# Fitting a nanobody around a phenylalanine on a DnaA N-terminal domain-containing protein

A phenylalanine in a loop, with an aspartate beside it and a hydrophobic stretch of helix just before it, marked this site on a DnaA N-terminal domain-containing protein from Actinomycetota. Every structure and binding outcome here was predicted computationally, and none was measured.

Target sequence: MNSEFSLETLKQSWNQVLDAVLEVDRVAWLLWFDARLVSLDGKVLEVSFADSEKFSGDHNFKSARKPEQTAKLVSAILQVTGVELEVIES

Starting nanobody: EVQLVESGGGLVQPGGSLTLSCAASGFTFSSYAMAWYRQAPGKKRELVAGISPRGRAAYMDSVKGRFTISRDNAKNSVYLQMNSLRAEDTAVYYCAAGQYGLDFTKYWGQGTLVTVSS

Predicted starting complex, target first:
Amino acid sequence: MNSEFSLETLKQSWNQVLDAVLEVDRVAWLLWFDARLVSLDGKVLEVSFADSEKFSGDHNFKSARKPEQTAKLVSAILQVTGVELEVIES
Amino acid sequence: EVQLVESGGGLVQPGGSLTLSCAASGFTFSSYAMAWYRQAPGKKRELVAGISPRGRAAYMDSVKGRFTISRDNAKNSVYLQMNSLRAEDTAVYYCAAGQYGLDFTKYWGQGTLVTVSS
Repeated sequence: MNSEFSLETLKQSWNQVLDAVLEVDRVAWLLWFDARLVSLDGKVLEVSFADSEKFSGDHNFKSARKPEQTAKLVSAILQVTGVELEVIES
Repeated sequence: EVQLVESGGGLVQPGGSLTLSCAASGFTFSSYAMAWYRQAPGKKRELVAGISPRGRAAYMDSVKGRFTISRDNAKNSVYLQMNSLRAEDTAVYYCAAGQYGLDFTKYWGQGTLVTVSS
């Protein structure tokens, strides 16, 4: 049981997670590199790509992040942290 | 006091080329990921290309094979070489920077206009 795993510990490893994505798939990296980590509730990680109201972007990048691209992020998180998470976007 | 200043935009014919530049100051450039975004009239801003701190480039499908992103850490600059330009590439192009692993706050430039018109 990873009782000390938290949003804060994930943030501390996020560079390593992104580097792991980059090694596997450069397009996946491009889709995830600027994700902001919003919350971690149980095993559900909420991320956001909203840059203030000016660029709120349900329709530019969200459709490009298909399940296979999300799977690469989830796999990288598992590789780096040992924890399997579900990822949702707000 | 982070500043990103884009330049190199202009009017060009379809099939033509332009090089955009982005000069950065106010942060340790070599530790930041850099990206180009664009915003066409009546559309939302979209990601075009990104480059990791160590210089590995990635591209959205709409520009892959036509655009090349590069960086020169000695000059604190990132570039976008745009070839085989099409009317649909007409947009204001923005340089952006973000440090890995923090509450990822993008820094944005003012933009440079590229018009592709016959």

Residues are numbered sequentially along each chain, not by an antibody scheme. At the start, binder A33, A35 and F104 surrounded that phenylalanine, target F33, while framework Y37 hydrogen-bonded to target D34. Each candidate carried replacements in the binder and was compared with its parent, the best design up to that point.

## The loop around target F33

The first candidate combined A33->D in CDR1 with Y100->F and G101->R in CDR3. A33 had rested on target F33, and G101 had grazed target W14. Y100 had lain against target N15, L18 and W29, hydrogen-bonding to the last. The variant was predicted to leave the nanobody far less able to bind, and was dropped. No reliable pose emerged. Burying a carboxylate beside an aromatic ring may have been costly, though the other replacements could also have been responsible.

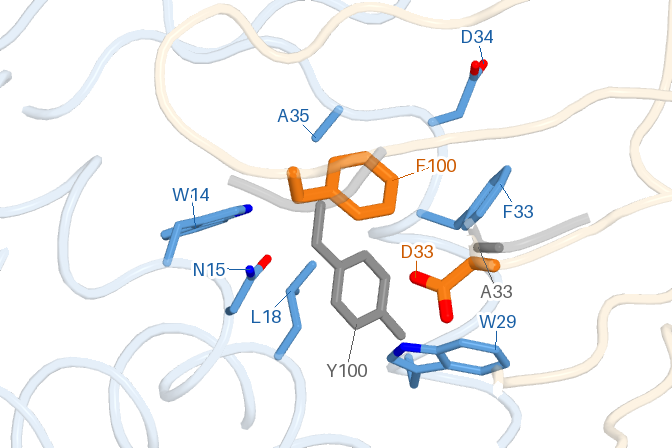
Y100->F and A33->D are shown near target N15, L18, W29 and F33, with old side chains gray, new ones orange and target residues blue. Here and below, any dashes link polar atoms that lie close in one sampled model; a bond that most other predictions lack is treated as absent in the text.

Next came P53->R in CDR2, with G98->V and F104->Y in CDR3. Neither P53 nor G98 had made steady contact, while F104 had leaned on target F33 and D34. This candidate was a far better predicted binder and became the parent. R53 formed a salt bridge with target D19, and V98 settled against target F33 and D34. Y104 hydrogen-bonded to the backbone of target D34 and lay against R36. Filling space and adding polar partners probably helped, but no single replacement could be credited.

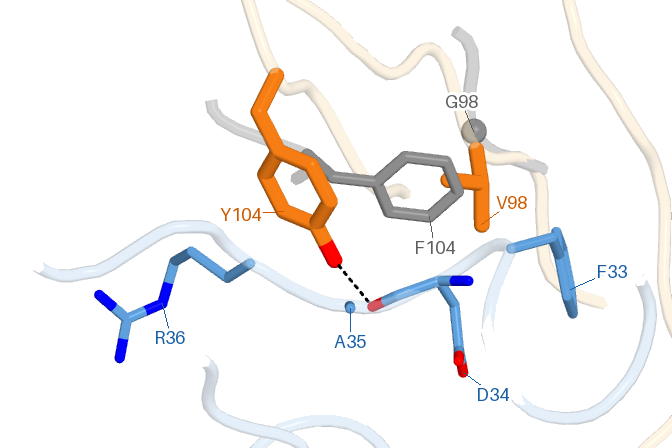
F104->Y and G98->V are shown with target F33, D34, A35 and R36.

## CDR2 and CDR3 along the target helices

G50->T was paired with L102->Q. In CDR2, G50 had only brushed target W29 and L30. In CDR3, L102 had rested on target K11 and Q12, with a backbone-to-backbone hydrogen bond to K11. Predicted binding suffered badly, and the parent stayed. The complex could not be modelled with confidence. Glycine has no side chain, so a branched threonine may have crowded the helix.

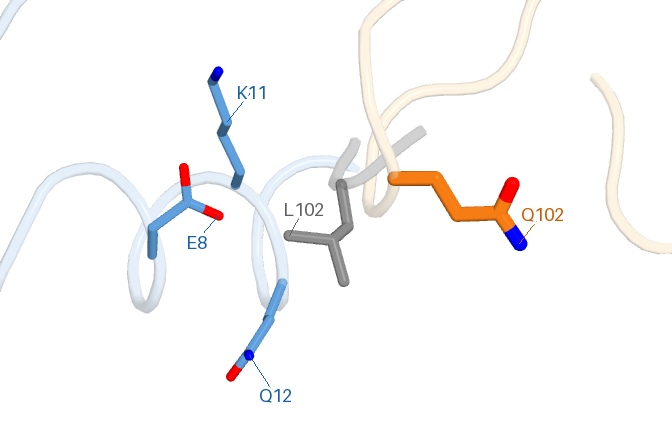
L102->Q is shown beside target E8, K11 and Q12.

G50->I changed the same glycine near target W29 and L30, while R53->K changed the arginine paired with target D19. The variant was expected to be much less able to bind and was set aside. It yielded no dependable pose. Because lysine kept the positive charge, bulk at binder position 50 seemed the likelier cause, although it was not tested alone.

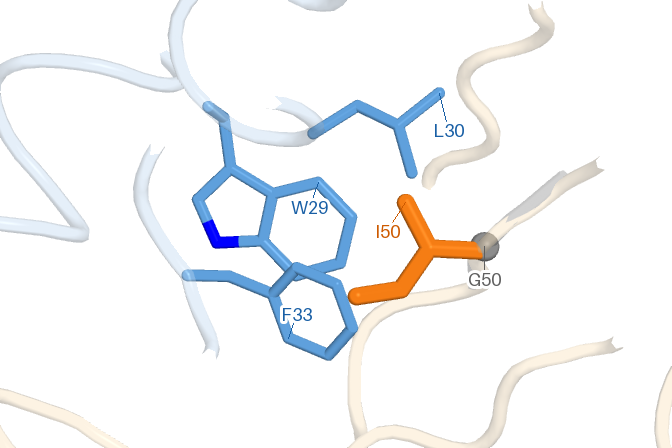
G50->I, laid onto the parent's pose, is shown with target W29, L30 and F33.

Another candidate carried A58->Y, Y100->R and L102->S. A58 in CDR2 had sat against target R26 and L30, Y100 against target N15, L18 and F33, and L102 against target K11 and Q12. It was computed to be a far worse binder than the parent, which was retained. With no trustworthy structure, the cause remained open, though a tyrosine ring might not have fitted where alanine had.

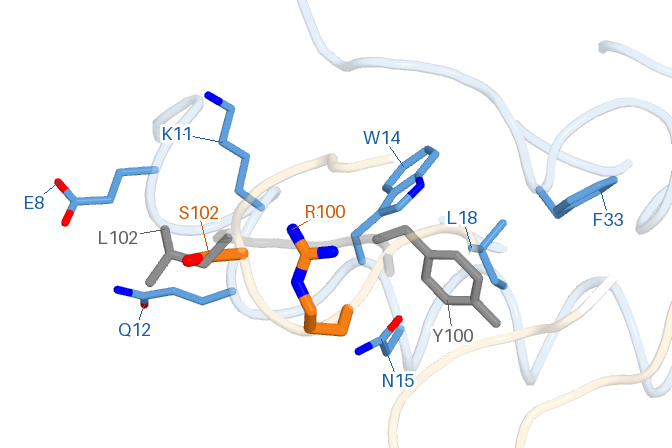
Y100->R and L102->S are shown near target K11, Q12, N15, L18 and F33.

## CDR3 and its neighbors across the site

Y100->R was then combined with K106->M, also in CDR3. Y100 had touched target N15, L18 and F33, while K106 had made a salt bridge with target D34 and a hydrogen bond to target S52. Predicted binding improved, and this candidate became the parent.

R100 lay along target W14 and L18 and hydrogen-bonded to N15 and the F33 backbone. M106 nestled against target D51 and S52, and binder Y104 gained contact with target A35 and D51. Arginine was thus tolerated at position 100, despite the preceding result. Methionine may have spared the cost of stripping water from a lysine, which a salt bridge does not always repay, but the two effects were not separated.

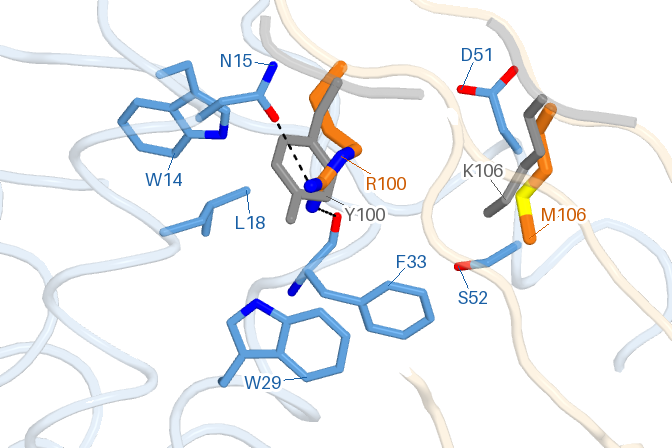
Y100->R and K106->M are shown with target W14, N15, L18, F33, D51 and S52.

The following candidate made S52->T in CDR2, R100->H and L102->I. Binder S52 had touched target W29, R100 had spanned target W14, N15, L18 and F33, and L102 had met target E8 and Q12. The variant was predicted to be about as able to bind as the parent, which stayed. T52 reached target L22 as well as W29, while I102 made only glancing contact. H100 lost the bond to target N15 but kept the other contacts, suggesting that this bond was dispensable.

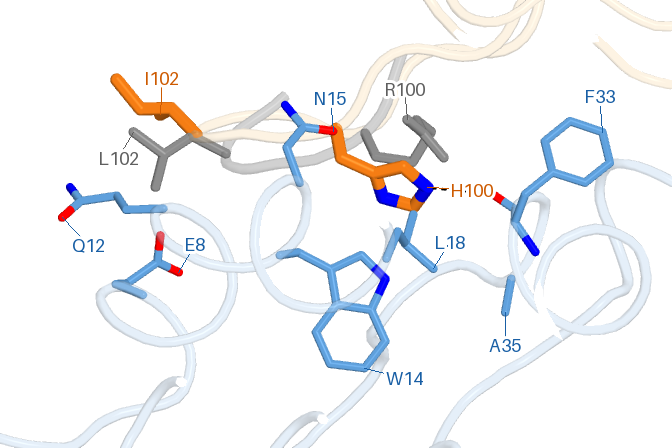
R100->H and L102->I are shown near target E8, Q12, W14, L18 and F33.

S52->T was also tried with R100->Y, replacing the serine on target W29 and the arginine bonded to target N15 and F33. This was about as good a predicted binder as the parent and was not adopted. T52 again reached target L22, and Y100 covered target W14, N15, L18 and F33. Binder R53 lost its salt bridge to target D19, while L102 regained its backbone bond to target K11. Gains and losses may have balanced.

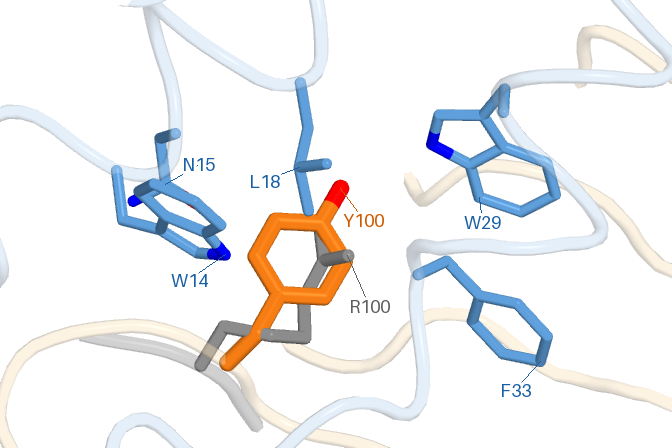
R100->Y is shown among target W14, N15, L18, W29 and F33.

I51->L and S52->R in CDR2 came with Y104->W. I51 had skimmed target W29, and binder S52 had rested on it. Y104 had bonded to the backbone of target D34 and fitted against target A35, R36 and D51. Computed binding suffered greatly, so the parent was kept. R52 paired with target D19, while R53 lost that partner. W104 still touched target D34 and R36 but lacked the backbone bond and the other contacts. Tyrosine's size and hydroxyl may have suited this loop better, though the CDR2 changes could also have mattered.

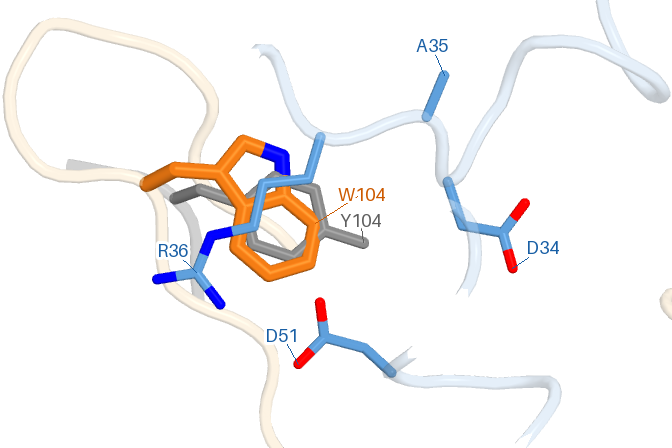
Y104->W is shown with target D34, A35, R36 and D51.

A33->S and L102->K replaced an alanine that now sat on target W29 and a leucine lying on target E8 and Q12. The variant was expected to be less able to bind and was discarded. S33 still touched target W29, but K102 found no lasting partner, even with target E8 nearby. Binder R100 also lost its bond to the target F33 backbone. A looser CDR3 was a plausible explanation.

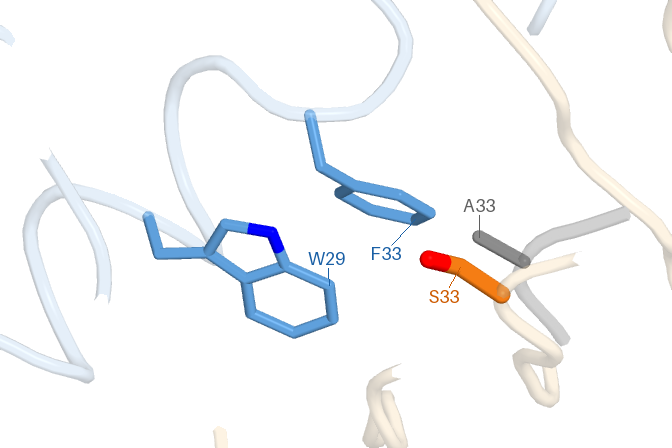
A33->S is shown beside target W29 and F33.

R53->I, Y104->F and M106->K came together. R53 had engaged target N15 and D19, Y104 had held target D34 through R36 and D51, and M106 had touched target D51 and S52. The candidate was a far worse predicted binder, and the parent remained. I53 made no steady contact, and F104, lacking the hydroxyl, lost the bond to the target D34 backbone. K106 recovered its salt bridge to target D34 and its bond to target S52, which apparently could not offset the losses.

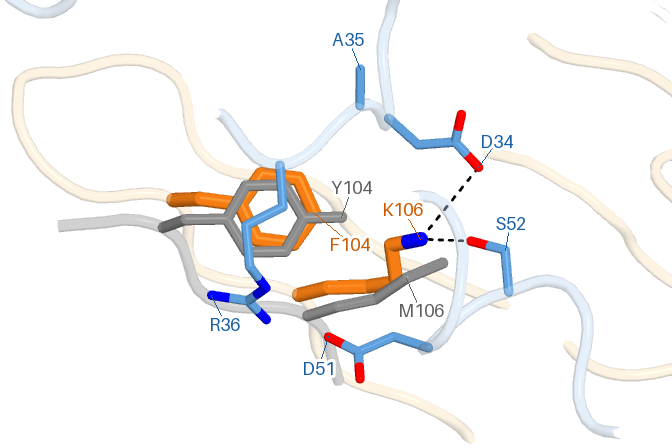
Y104->F and M106->K are shown with target D34, R36, D51 and S52.

## The surface around target W29 and L30

A33->D, A58->Y and G101->W each changed a small residue. A33 had touched target W29, A58 had sat among target R26, W29 and L30, and G101 had grazed target K11. Modelled binding suffered severely, and the candidate was dropped. No credible pose was found. Both A33->D and A58->Y had appeared in earlier losing candidates, consistent with buried charge or crowding, but neither was isolated.

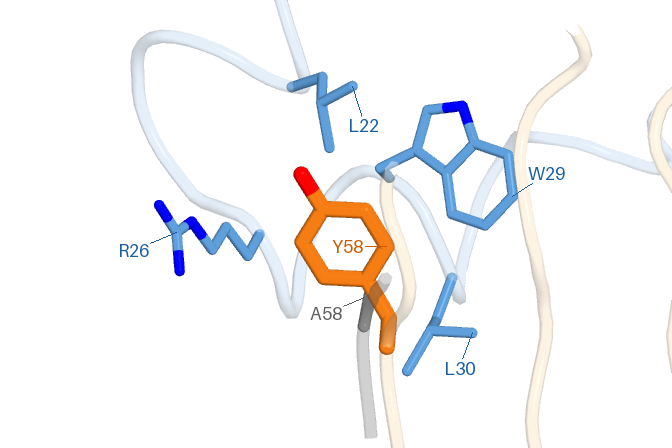
A58->Y is shown near target L22, R26, W29 and L30.

The next candidate joined R53->N, A58->V and L102->F. R53 had paired with target D19, A58 had met target R26, W29 and L30, and L102 had touched target E8 and Q12. It was predicted to be far less able to bind, leaving the parent in place. Its placement on the target was uncertain. Even valine may have been too large at binder position 58, though the lost charge or the new ring could have contributed.

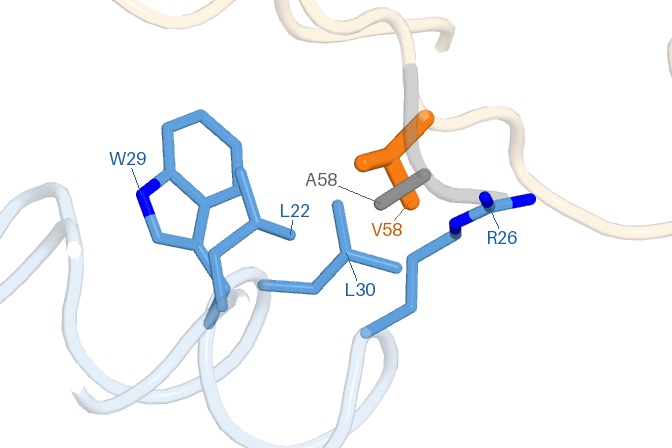
A58->V is shown with target L22, R26, W29 and L30.

Y59->F in CDR2 accompanied R100->S. Y59 had lightly touched target V27 and L30, while R100 had contacted target W14, N15, L18 and F33. The variant was computed to be about as good a binder as the parent, which was kept. F59 stayed peripheral. S100 retained only the bond to the target F33 backbone, while binder A33 and M60 gained contact with target F33 and L31, respectively. A large side chain at position 100 therefore seemed unnecessary.

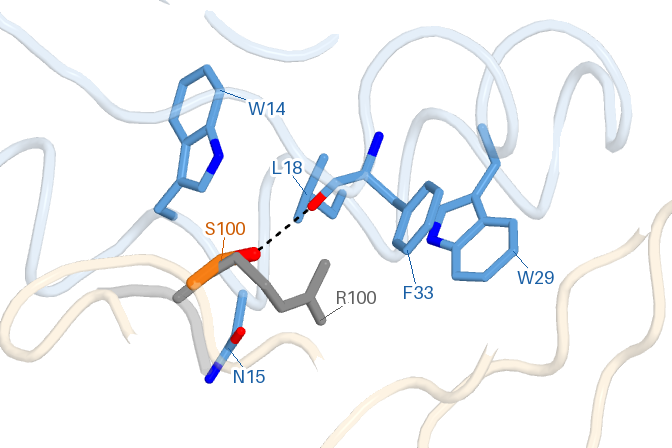
R100->S is shown among target W14, N15, L18, W29 and F33.

G50->Y, R56->Q and A57->S all lay in CDR2. G50 had brushed target W29 and L30, and the A57 backbone had bonded to target R26. R56 had rested on target L22 and paired with E23, close to the like charge of R26. Predicted binding suffered heavily, so nothing was carried forward. No reliable complex was available to explain it. Crowding at position 50 was again plausible, as was loss of the salt bridge.

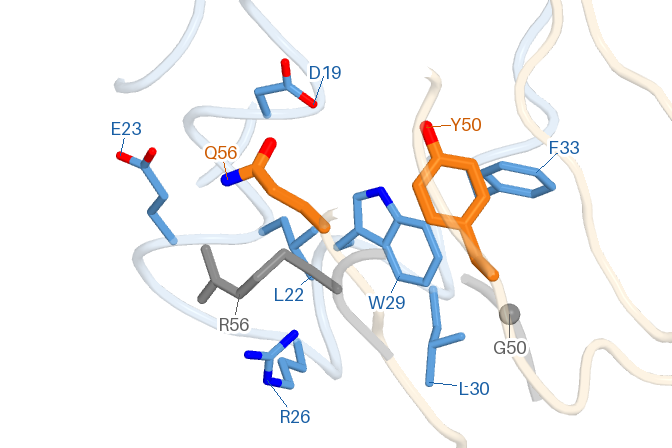
R56->Q and G50->Y are shown near target L22, E23, R26, W29 and L30.

S52->V and R54->N changed the CDR2 serine on target W29 and an arginine that had scarcely reached target D19. The variant was expected to be much less able to bind, and the parent stood. V52 still touched target W29, N54 had no steady partner, and binder R53 lost its hold on target N15 and D19. An earlier candidate had lost that hold without penalty, so the contacts did not fully explain the drop.

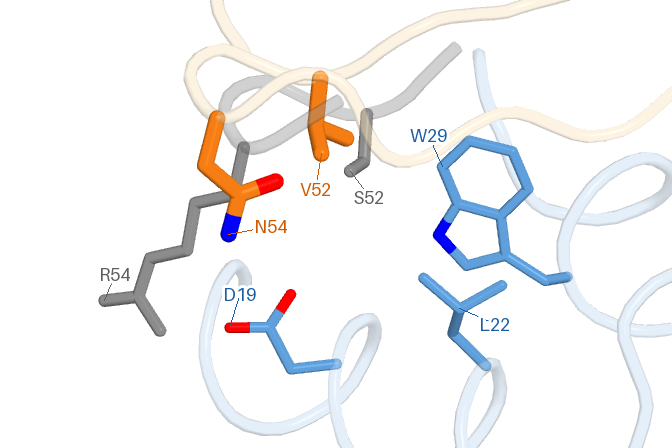
S52->V and R54->N are shown with target D19, L22 and W29.

## The whole interface

The best design carried P53->R, G98->V, Y100->R, F104->Y and K106->M. It was predicted to bind far better than the starting nanobody, with a confidently modelled interface.

Final sequence: EVQLVESGGGLVQPGGSLTLSCAASGFTFSSYAMAWYRQAPGKKRELVAGISRRGRAAYMDSVKGRFTISRDNAKNSVYLQMNSLRAEDTAVYYCAAVQRGLDYTMYWGQGTLVTVSS

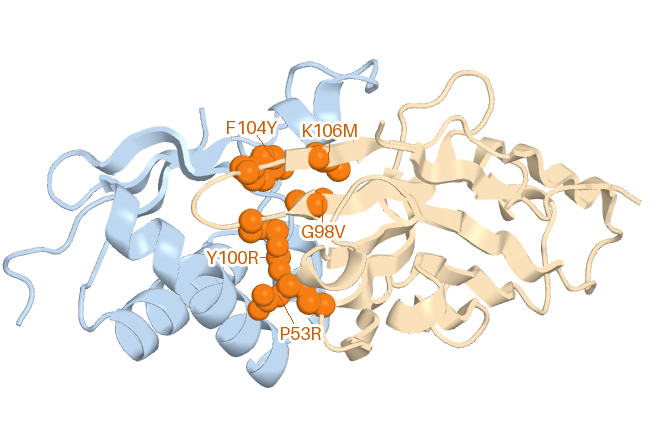
The whole final complex is shown with the target pale blue, the binder pale orange and the side chains that differ from the start as orange spheres.

The predictions favored enclosing target F33 and D34 with compact hydrophobic side chains and well-placed hydrogen bonds. Binder A35, L47 and V98 supplied the packing, and Y37 and Y104 the bonds. Nearby, binder M106 and W108 covered target D51, S52 and F55 between them. On the helical side, the favored design offered positive R53 and R56 to target D19 and E23, kept small G50 and A58 against target W29 and L30, and placed aliphatic L102 by target E8 and Q12. Binder position 100 was permissive, accepting arginine, histidine, tyrosine or serine, and position 52 accepted serine or threonine.

The predictions disfavored candidates with added bulk at binder positions 50 or 58, aspartate at 33, polar or charged residues at 102, or replacements of R53 or Y104. Because every candidate changed several residues, these preferences remained inferences from combinations.